The target was a type II toxin-antitoxin system RelE/ParE family toxin from Capnocytophaga.

Target sequence: MWDVRWSFEAESQYIDILSFWIEHNFSNTYSQKIMKAVEEAEETLSQNPYIAEEKEDCKNGIYFKYRKIVILRNFSLIYIVREAVEIVAFWDNRQDPQKLEI

Starting nanobody, numbered sequentially along the chain: QVQLVESGGGLVQAGGSLRLSCAASGSISGIVFVGWYRQAPGKQRELVAAILPRGSTIYADSVKGRFTISRDNAKNTVYLQMNSLKPGDTAVYYCNLLARGQNRLRFYWGQGTQVTVSS

Structure prediction before any mutation:
């Protein structure tokens, strides 16, 4: 079993998304659905973090490698595999990707 | 075990005031969202007021200007000041927190406190 850890930035993004949907809907229901799907993804990653293919991207002239799981068709969970599974970003796929900070 | 305890409910005349409290106990390391919900008989539970993770407050249109949500982070306690109460405010009021318990974010609910506003 792999440890699954969230960076501070990824957790902040996750919390912001949960609270956005609570405010938008005046209800916890969709945010609870997001949380359940994230928990299922964390369990999957703890058992096999290599299920998603590795990808490469470039920001500000810096190349980096990452893996991605899509949550509920609309959200991306971005992670890397080191001594643990490190979740480095969580965002709504409709957001501007240039605002992502890893 | 994490427990939320609401208090401050009761029977009040229309135009009166009540202050609800919600104290959190147990293994909570931080609260990132706080909310008060209410459920009237035969209706769905609805969000009444919340403090969002970045500190701003939101209110349902039906309570704006009459209700004020606040929190005391040192005591892990959330308050709802309810002024100018109306019979339509009659409901069970529930405290809701998004907080870290056992190193994981979770929603926590209280068991509710009854507020009854007589005309």
């Amino acid at each position: 079993m792999w440890d699954v850890r969230w960076s501070f930035e990824a957790e902040s993004q996750y919390i912001d998304i949960l609270s956005f949907w609570i405010e938008h809907n005046f209800s916890n229901t969709y945010s609870q659905k997001i949380m359940k799907a994230v928990e299922e993804a964390e369990e999957t990653l703890s058992q096999n973090p290599y299920i998603a293919e590795e990808k490469e991207d470039c920001k500000n002239g810096i190349y980096f490698k990452y893996r991605k799981i899509v949550i509920l068709r609309n959200f991306s969970l971005i992670y890397i595999v080191r001594e643990a599974v490190e979740i480095v970003a969580f965002w709504d796929n409709r957001q501007d990707p240039q605002k992502l900070e890893i | 075990q994490v427990q939320l305890v609401e208090s401050g409910g009761g029977l009040v005349q229309a135009g009166g005031s009540l202050r609800l409290s919600c104290a959190a106990s147990g293994s909570i390391s931080g609260i990132v969202f706080v909310g008060w919900y209410r459920q009237a008989p035969g209706k769905q539970r609805e969000l009444v007021a919340a403090i969002l993770p970045r500190g701003s407050t939101i209110y349902a249109d039906s309570v704006k200007g009459r209700f004020t949500i606040s929190r005391d982070n040192a005591k892990n306690t959330v308050y709802l000041q309810m002024n100018s109460l109306k019979p339509g405010d009659t409901a069970v009021y529930y405290c809701n927190l998004l907080a870290r318990g056992q190193n994981r974010l979770r929603f926590y609910w209280g068991q509710g406190t009854q507020v009854t506003v007589s005309s």

All structures and effects described here come from computational prediction rather than measurement, and real binding may differ.

## Step 1: L98F

The mutation L98F, in the nanobody's CDR3, was computed to be unfavorable. The leucine had rested against L18 and M35 of the target, and phenylalanine met the same two residues. Both side chains are hydrophobic, but the ring added bulk without finding another partner, which suggested that leucine's shape suited this patch better. The starting sequence remained the working design.

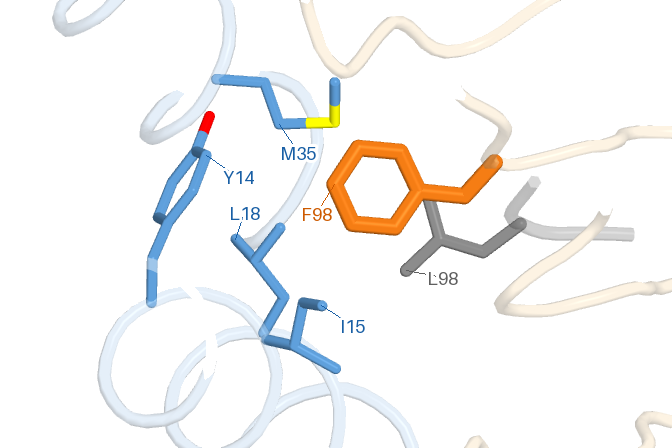
L98F is shown with target residues Y14, I15, L18 and M35, with the old side chain in gray, the new one in orange and the target's residues in blue. In every panel, a dashed line is a polar contact in that particular model; the text counts only contacts that most of the models share.

## Step 2: V32F and P53S

Together, V32F in CDR1 and P53S in CDR2 were expected to enhance affinity. Position 32 stayed against the target's I15, now with a larger nonpolar side chain. Proline at 53 had lain against the target's I15 and S19, whereas serine formed hydrogen bonds to D16 and S19, along with a backbone hydrogen bond to S19. Either better coverage of I15 or the new polar contacts could have accounted for the gain, and this step could not separate them. Both mutations entered the working design.

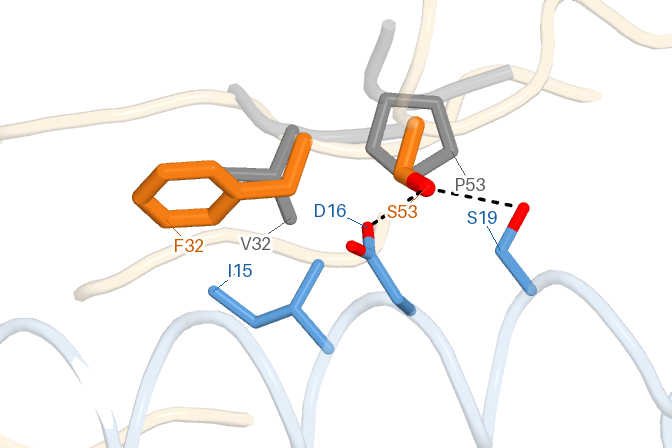
V32F and P53S are shown beside the target's I15, D16 and S19.

## Step 3: I58H and L105K

Combining I58H in CDR2 with L105K in CDR3 was computed to be strongly unfavorable. In the working design, I58 touched the target's E23 and F26, and L105 touched its Y14 and I15. The variant could not be placed reliably on the target, so there were no new contacts to interpret. Putting polar side chains at two packing positions may have removed important hydrophobic support, though neither mutation could be blamed alone. Both were dropped.

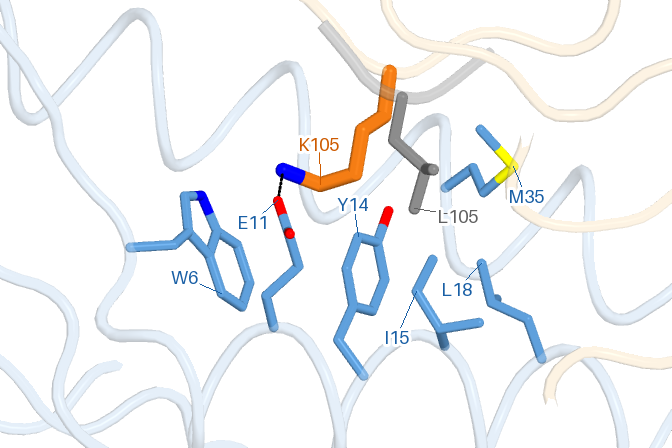
L105K is shown among target residues W6, E11, Y14, I15, L18 and M35.

## Step 4: F32I and Y59L

The next pair, F32I in CDR1 and Y59L in CDR2, was expected to reduce affinity. Isoleucine still reached the target's I15, and position 59 only grazed the target's F26 with either side chain. Elsewhere, the binder's S53 lost its hydrogen bond to D16, and its L98 lost contact with L18. Those indirect losses may have mattered more than anything at the mutated sites. The working design kept F32 and Y59.

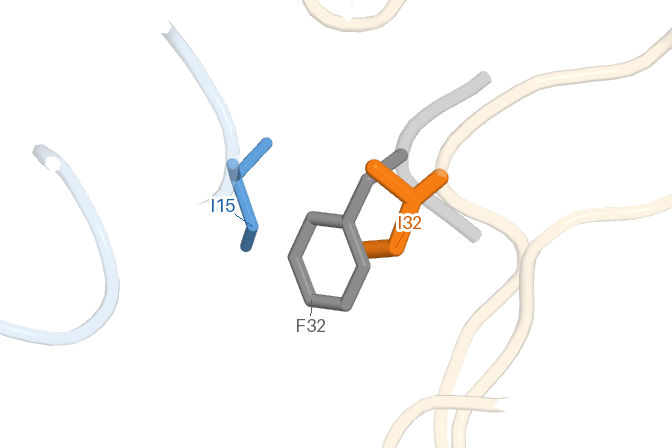
F32I is shown next to I15 of the target.

## Step 5: L105V

Shortening a CDR3 side chain with L105V was computed to be favorable. Leucine had contacted the target's Y14 and I15, while valine sat against E11 and I15. The neighboring binder residue R104 gained a salt bridge to the target's E42, although L98 lost its contact with the target's M35. One plausible reading was that the smaller side chain preserved nonpolar packing while letting the loop settle into a better charge pairing. V105 was carried forward.

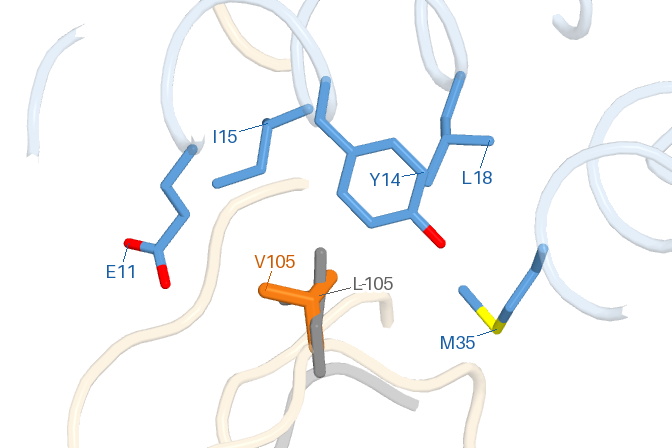
L105V is shown with the target's E11, Y14, I15, L18 and M35.

## Step 6: R104K and V105W

The adjacent CDR3 mutations R104K and V105W were expected to reduce affinity greatly. Lysine kept the positive charge but lost the salt bridge to the target's E42 and merely brushed E39. Tryptophan spread across the target's E11, Y14 and I15, yet this broader contact did not rescue the pair. Lysine's shorter reach, or displacement of the loop by the large ring, could have broken the bridge. Neither mutation was kept.

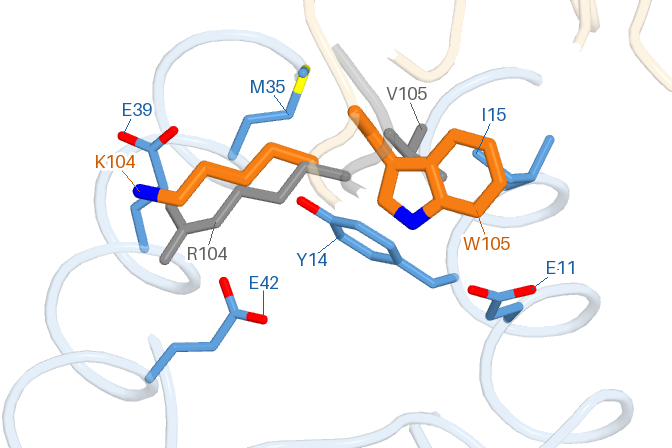
R104K and V105W are shown with target residues E11, Y14, I15, M35, E39 and E42.

## Step 7: F107D

On its own, F107D in CDR3 was computed to be highly unfavorable. Phenylalanine had covered the target's I22, S31, Q32 and M35, whereas aspartate made only a hydrogen bond to Q32. The nanobody shifted on the target: its Y37 stopped packing against N28, and its S53 lost the hydrogen bond to D16 and the backbone bond to S19. New contacts from R100 and V105 did not compensate. A short, charged side chain was probably costly to bury beside the nonpolar I22 and M35. F107 stayed.

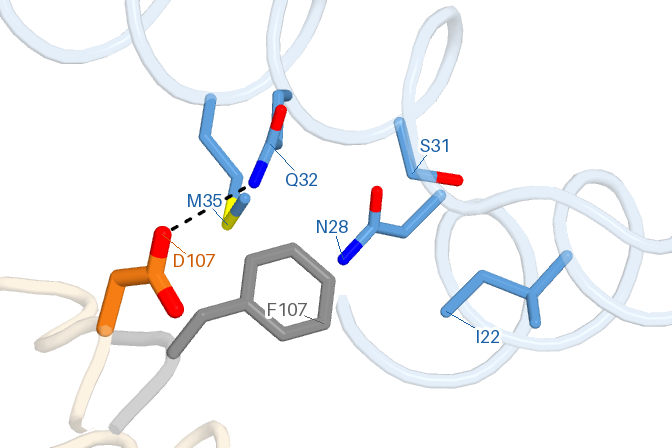
F107D is shown against the target's I22, N28, S31, Q32 and M35.

## Step 8: S53P

Restoring the original CDR2 proline with S53P was expected to leave affinity about unchanged. Serine's hydrogen bonds to the target's D16 and S19 gave way to packing against I15 and S19, and the binder's W109 gained contact with N28. The two arrangements appeared to be of similar value, perhaps because interface hydrogen bonds largely replace bonds to water. This pointed to V32F as the likelier source of the gain in step 2, although position 105 had changed since then. The working design retained serine.

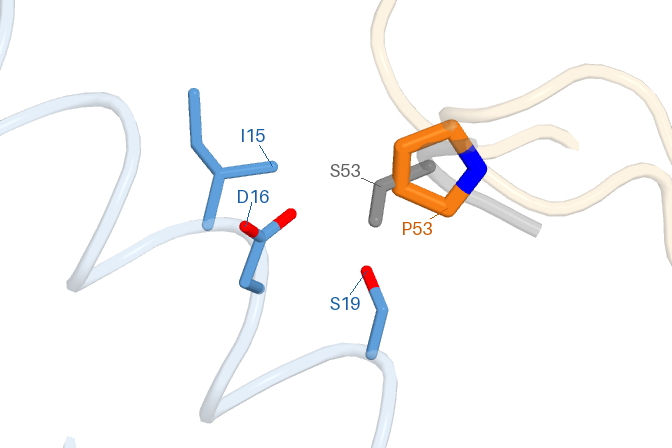
S53P is shown beside target residues I15, D16 and S19.

## Step 9: F32W and S53I

When F32W in CDR1 was paired with S53I in CDR2, the result was computed to be strongly unfavorable. Tryptophan contacted the target's I15, as phenylalanine had. Isoleucine touched the target's S19 but made none of serine's hydrogen bonds, and the binder's I58 lost contact with E23. Since proline had been tolerated without those bonds, their loss alone was an unlikely explanation. Excess bulk at one or both positions seemed more plausible, and the pair was discarded.

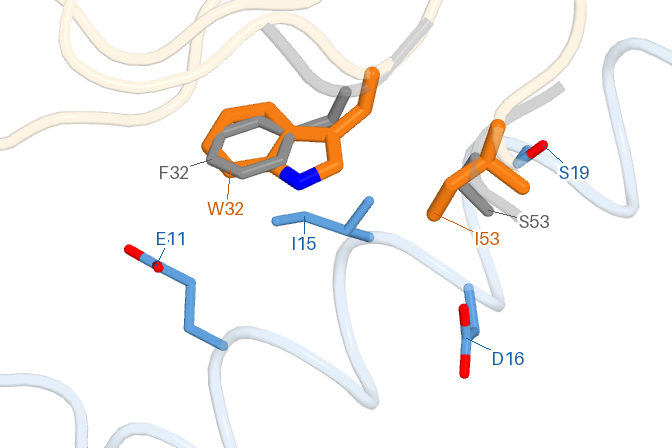
F32W and S53I are shown with the target's E11, I15, D16 and S19.

## Step 10: L98Y and R100G

For L98Y and R100G, both in CDR3, a reduction in affinity was expected. Tyrosine extended the contact at 98 from the target's L18 to I22 and M35 as well, but the binder's F107 lost its hold on I22 and S31, as though the two rings competed for space. Glycine removed the salt bridge to the target's E11 and may also have loosened the loop. Either mutation could have contributed, and neither was adopted.

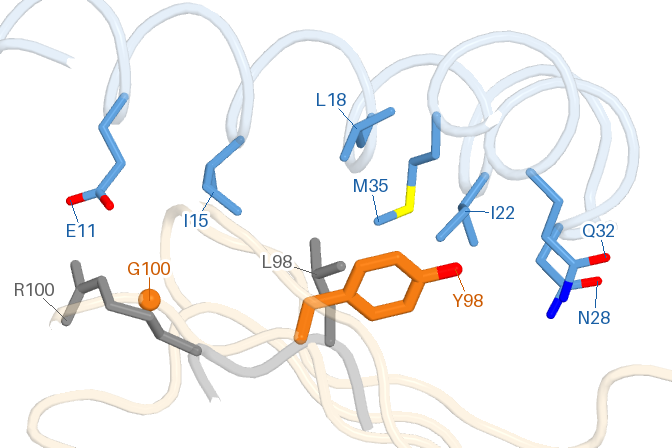
L98Y and R100G are shown among target residues E11, I15, L18, I22, N28, Q32 and M35.

## Step 11: L52M and F107Y

Introducing L52M in CDR2 with F107Y in CDR3 was computed to be very unfavorable. Methionine kept leucine's contact with the target's E23 and added S19 and I22, while tyrosine met the same residues as phenylalanine. The binder's S53 lost its backbone hydrogen bond to S19, but the contacts did not readily explain so large a penalty. The working design was left as it was.

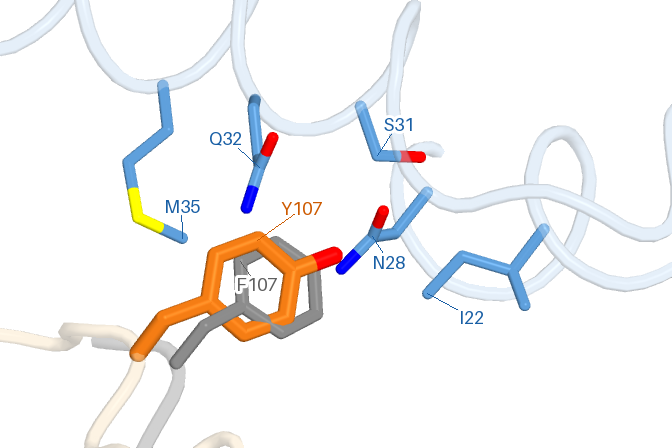
F107Y is shown with I22, N28, S31, Q32 and M35 of the target.

## Step 12: I58Y

The single CDR2 mutation I58Y was expected to reduce affinity sharply. Isoleucine had fitted against both E23 and F26 of the target, and tyrosine retained only F26. In the same binder loop, S53 lost its hydrogen bonds to D16 and S19. The longer aromatic side chain probably disturbed the seating of CDR2 as a whole, so I58 was retained.

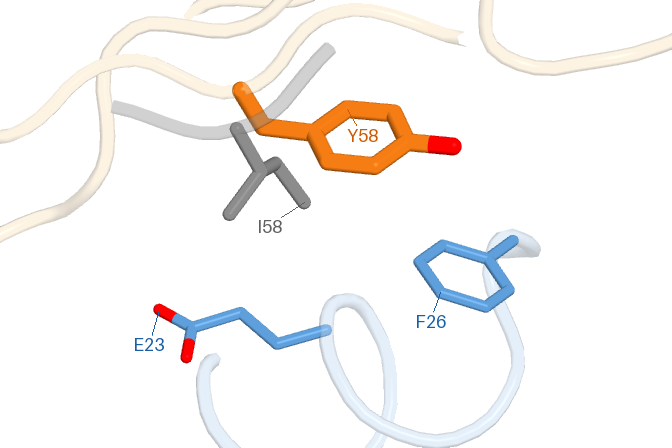
I58Y is shown next to the target's E23 and F26.

## Step 13: S53I and F107L

A variant carrying S53I in CDR2 and F107L in CDR3 was computed to be highly unfavorable. Isoleucine exchanged serine's hydrogen bonds for packing against the target's I15 and S19. Leucine at 107 held on to the target's Q32 and M35 but no longer reached I22 or S31, and it offered no polar group in return. Both variants containing S53I had fared badly, but each carried a second mutation, so its share remained uncertain. Neither change went forward.

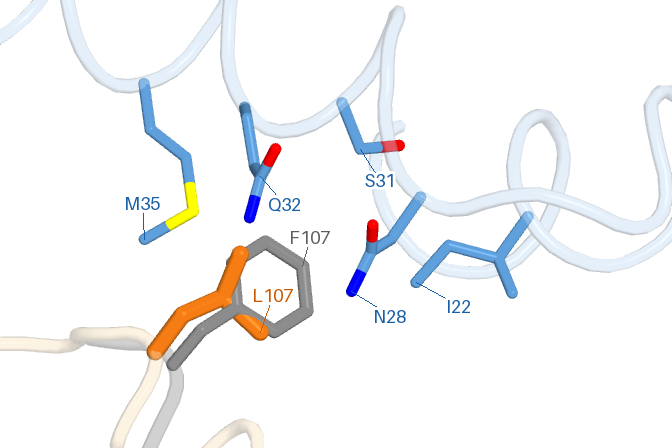
F107L is shown beside target residues I22, N28, S31, Q32 and M35.

## Step 14: F32I and R100S

With F32I in CDR1 and R100S in CDR3, a large reduction in affinity was expected. Isoleucine again contacted the target's I15, while the short, neutral serine lost arginine's salt bridge to E11 and found no lasting partner. Together with steps 4 and 10, this was consistent with a role for both the ring at 32 and the charge at 100, though neither had been removed alone. Both stayed in the working design.

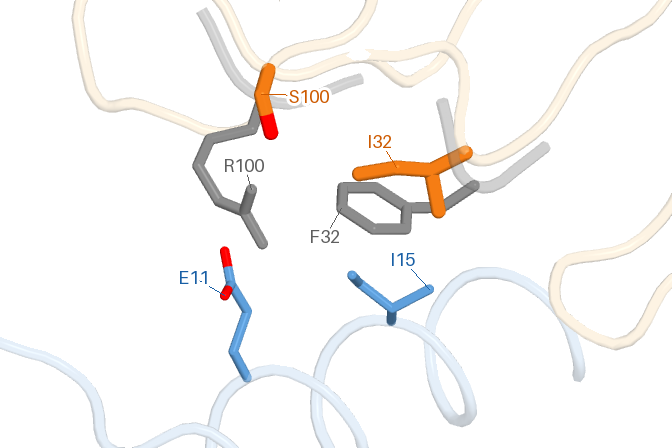
F32I and R100S are shown with the target's E11 and I15.

## Step 15: F33L

In CDR1, F33L was expected to enhance affinity. Phenylalanine had leaned on the target's I22, whereas leucine contacted L18 and S19, about one helical turn away. The binder's L98 also reached I15, and its framework residue W109 gained packing against N28 and a hydrogen bond to Q32. The binder's R54 lost some packing against D16 but still formed a salt bridge with it. The smaller side chain may have let the surrounding surface fit more closely. L33 joined the working design.

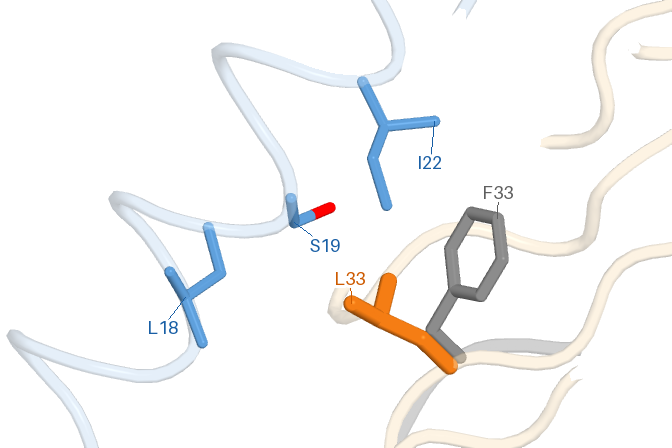
F33L is shown against target residues L18, S19 and I22.

## Step 16: F107Q

The CDR3 mutation F107Q was computed to be roughly neutral. Glutamine gave up the ring's contacts with the target's I22 and S31, kept those with Q32 and M35, and formed hydrogen bonds to N28 and Q32. Nearby binder residues adjusted: L33 moved from L18 to I22, L98 moved from I15 to M35, and N96 lost its hydrogen bond to N28. An aromatic ring was therefore not essential, at least with L33 present, and uncharged hydrogen bonding apparently made up for the lost packing. The working design kept F107.

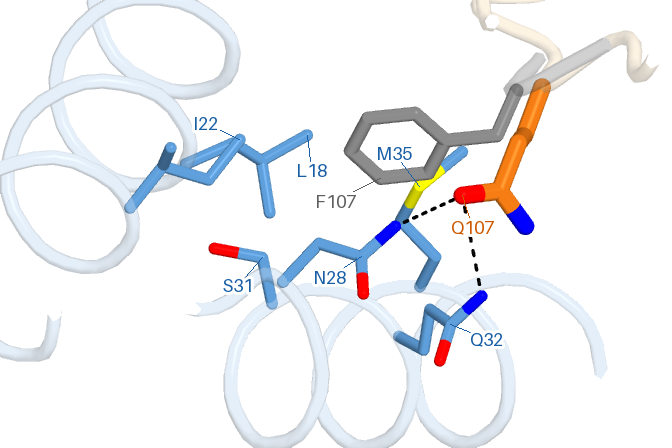
F107Q is shown with the target's L18, I22, N28, S31, Q32 and M35.

## The resulting design

The best design carried V32F, F33L, P53S and L105V. Together these mutations were expected to enhance affinity greatly over the starting nanobody, and the interface was predicted with confidence.

Final sequence: QVQLVESGGGLVQAGGSLRLSCAASGSISGIFLVGWYRQAPGKQRELVAAILSRGSTIYADSVKGRFTISRDNAKNTVYLQMNSLKPGDTAVYYCNLLARGQNRVRFYWGQGTQVTVSS

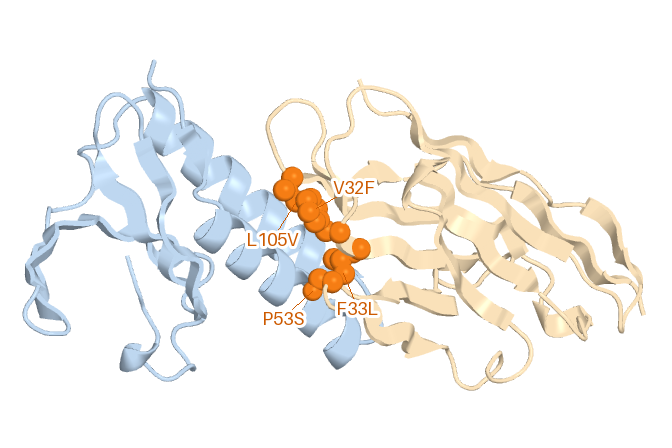
The whole final complex is shown with the target in pale blue, the binder in pale orange and the side chains that differ from the start as orange spheres.

## What the target wanted from a binder

The predictions favored hydrophobic side chains of well-matched size along the target helix bearing I15, L18 and I22. On the binder, this meant phenylalanine at 32, leucine at 33 and 98, and valine at 105. Further along, the binder's L52 and I58 met the target's E23, while L47, I58 and A60 gathered around its F26. Binder position 107 was served about equally by phenylalanine's broad packing and glutamine's mix of packing and hydrogen bonds.

Around this core, the favored design paired binder arginines with acidic target residues: R54 with D16, R100 with E11, R104 with E42 and R106 with E39. The binder's Y37 and N96 formed hydrogen bonds to N28, and its W109 to Q32, although these positions, like 47, 54, 60 and 106, were never varied. Position 53 suited a compact residue, either serine or proline.

The clearest things to avoid, according to the predictions, were aspartate at 107 and aromatic bulk at 58 or 98. Paired mutations also cast doubt on tryptophan at 32 or 105, isoleucine at 32 or 53, lysine at 105, tyrosine or leucine at 107, and the replacement of R100 or R104. Overall, the predictions favored side chains that fitted their own patch while leaving their neighbors free to reach the target.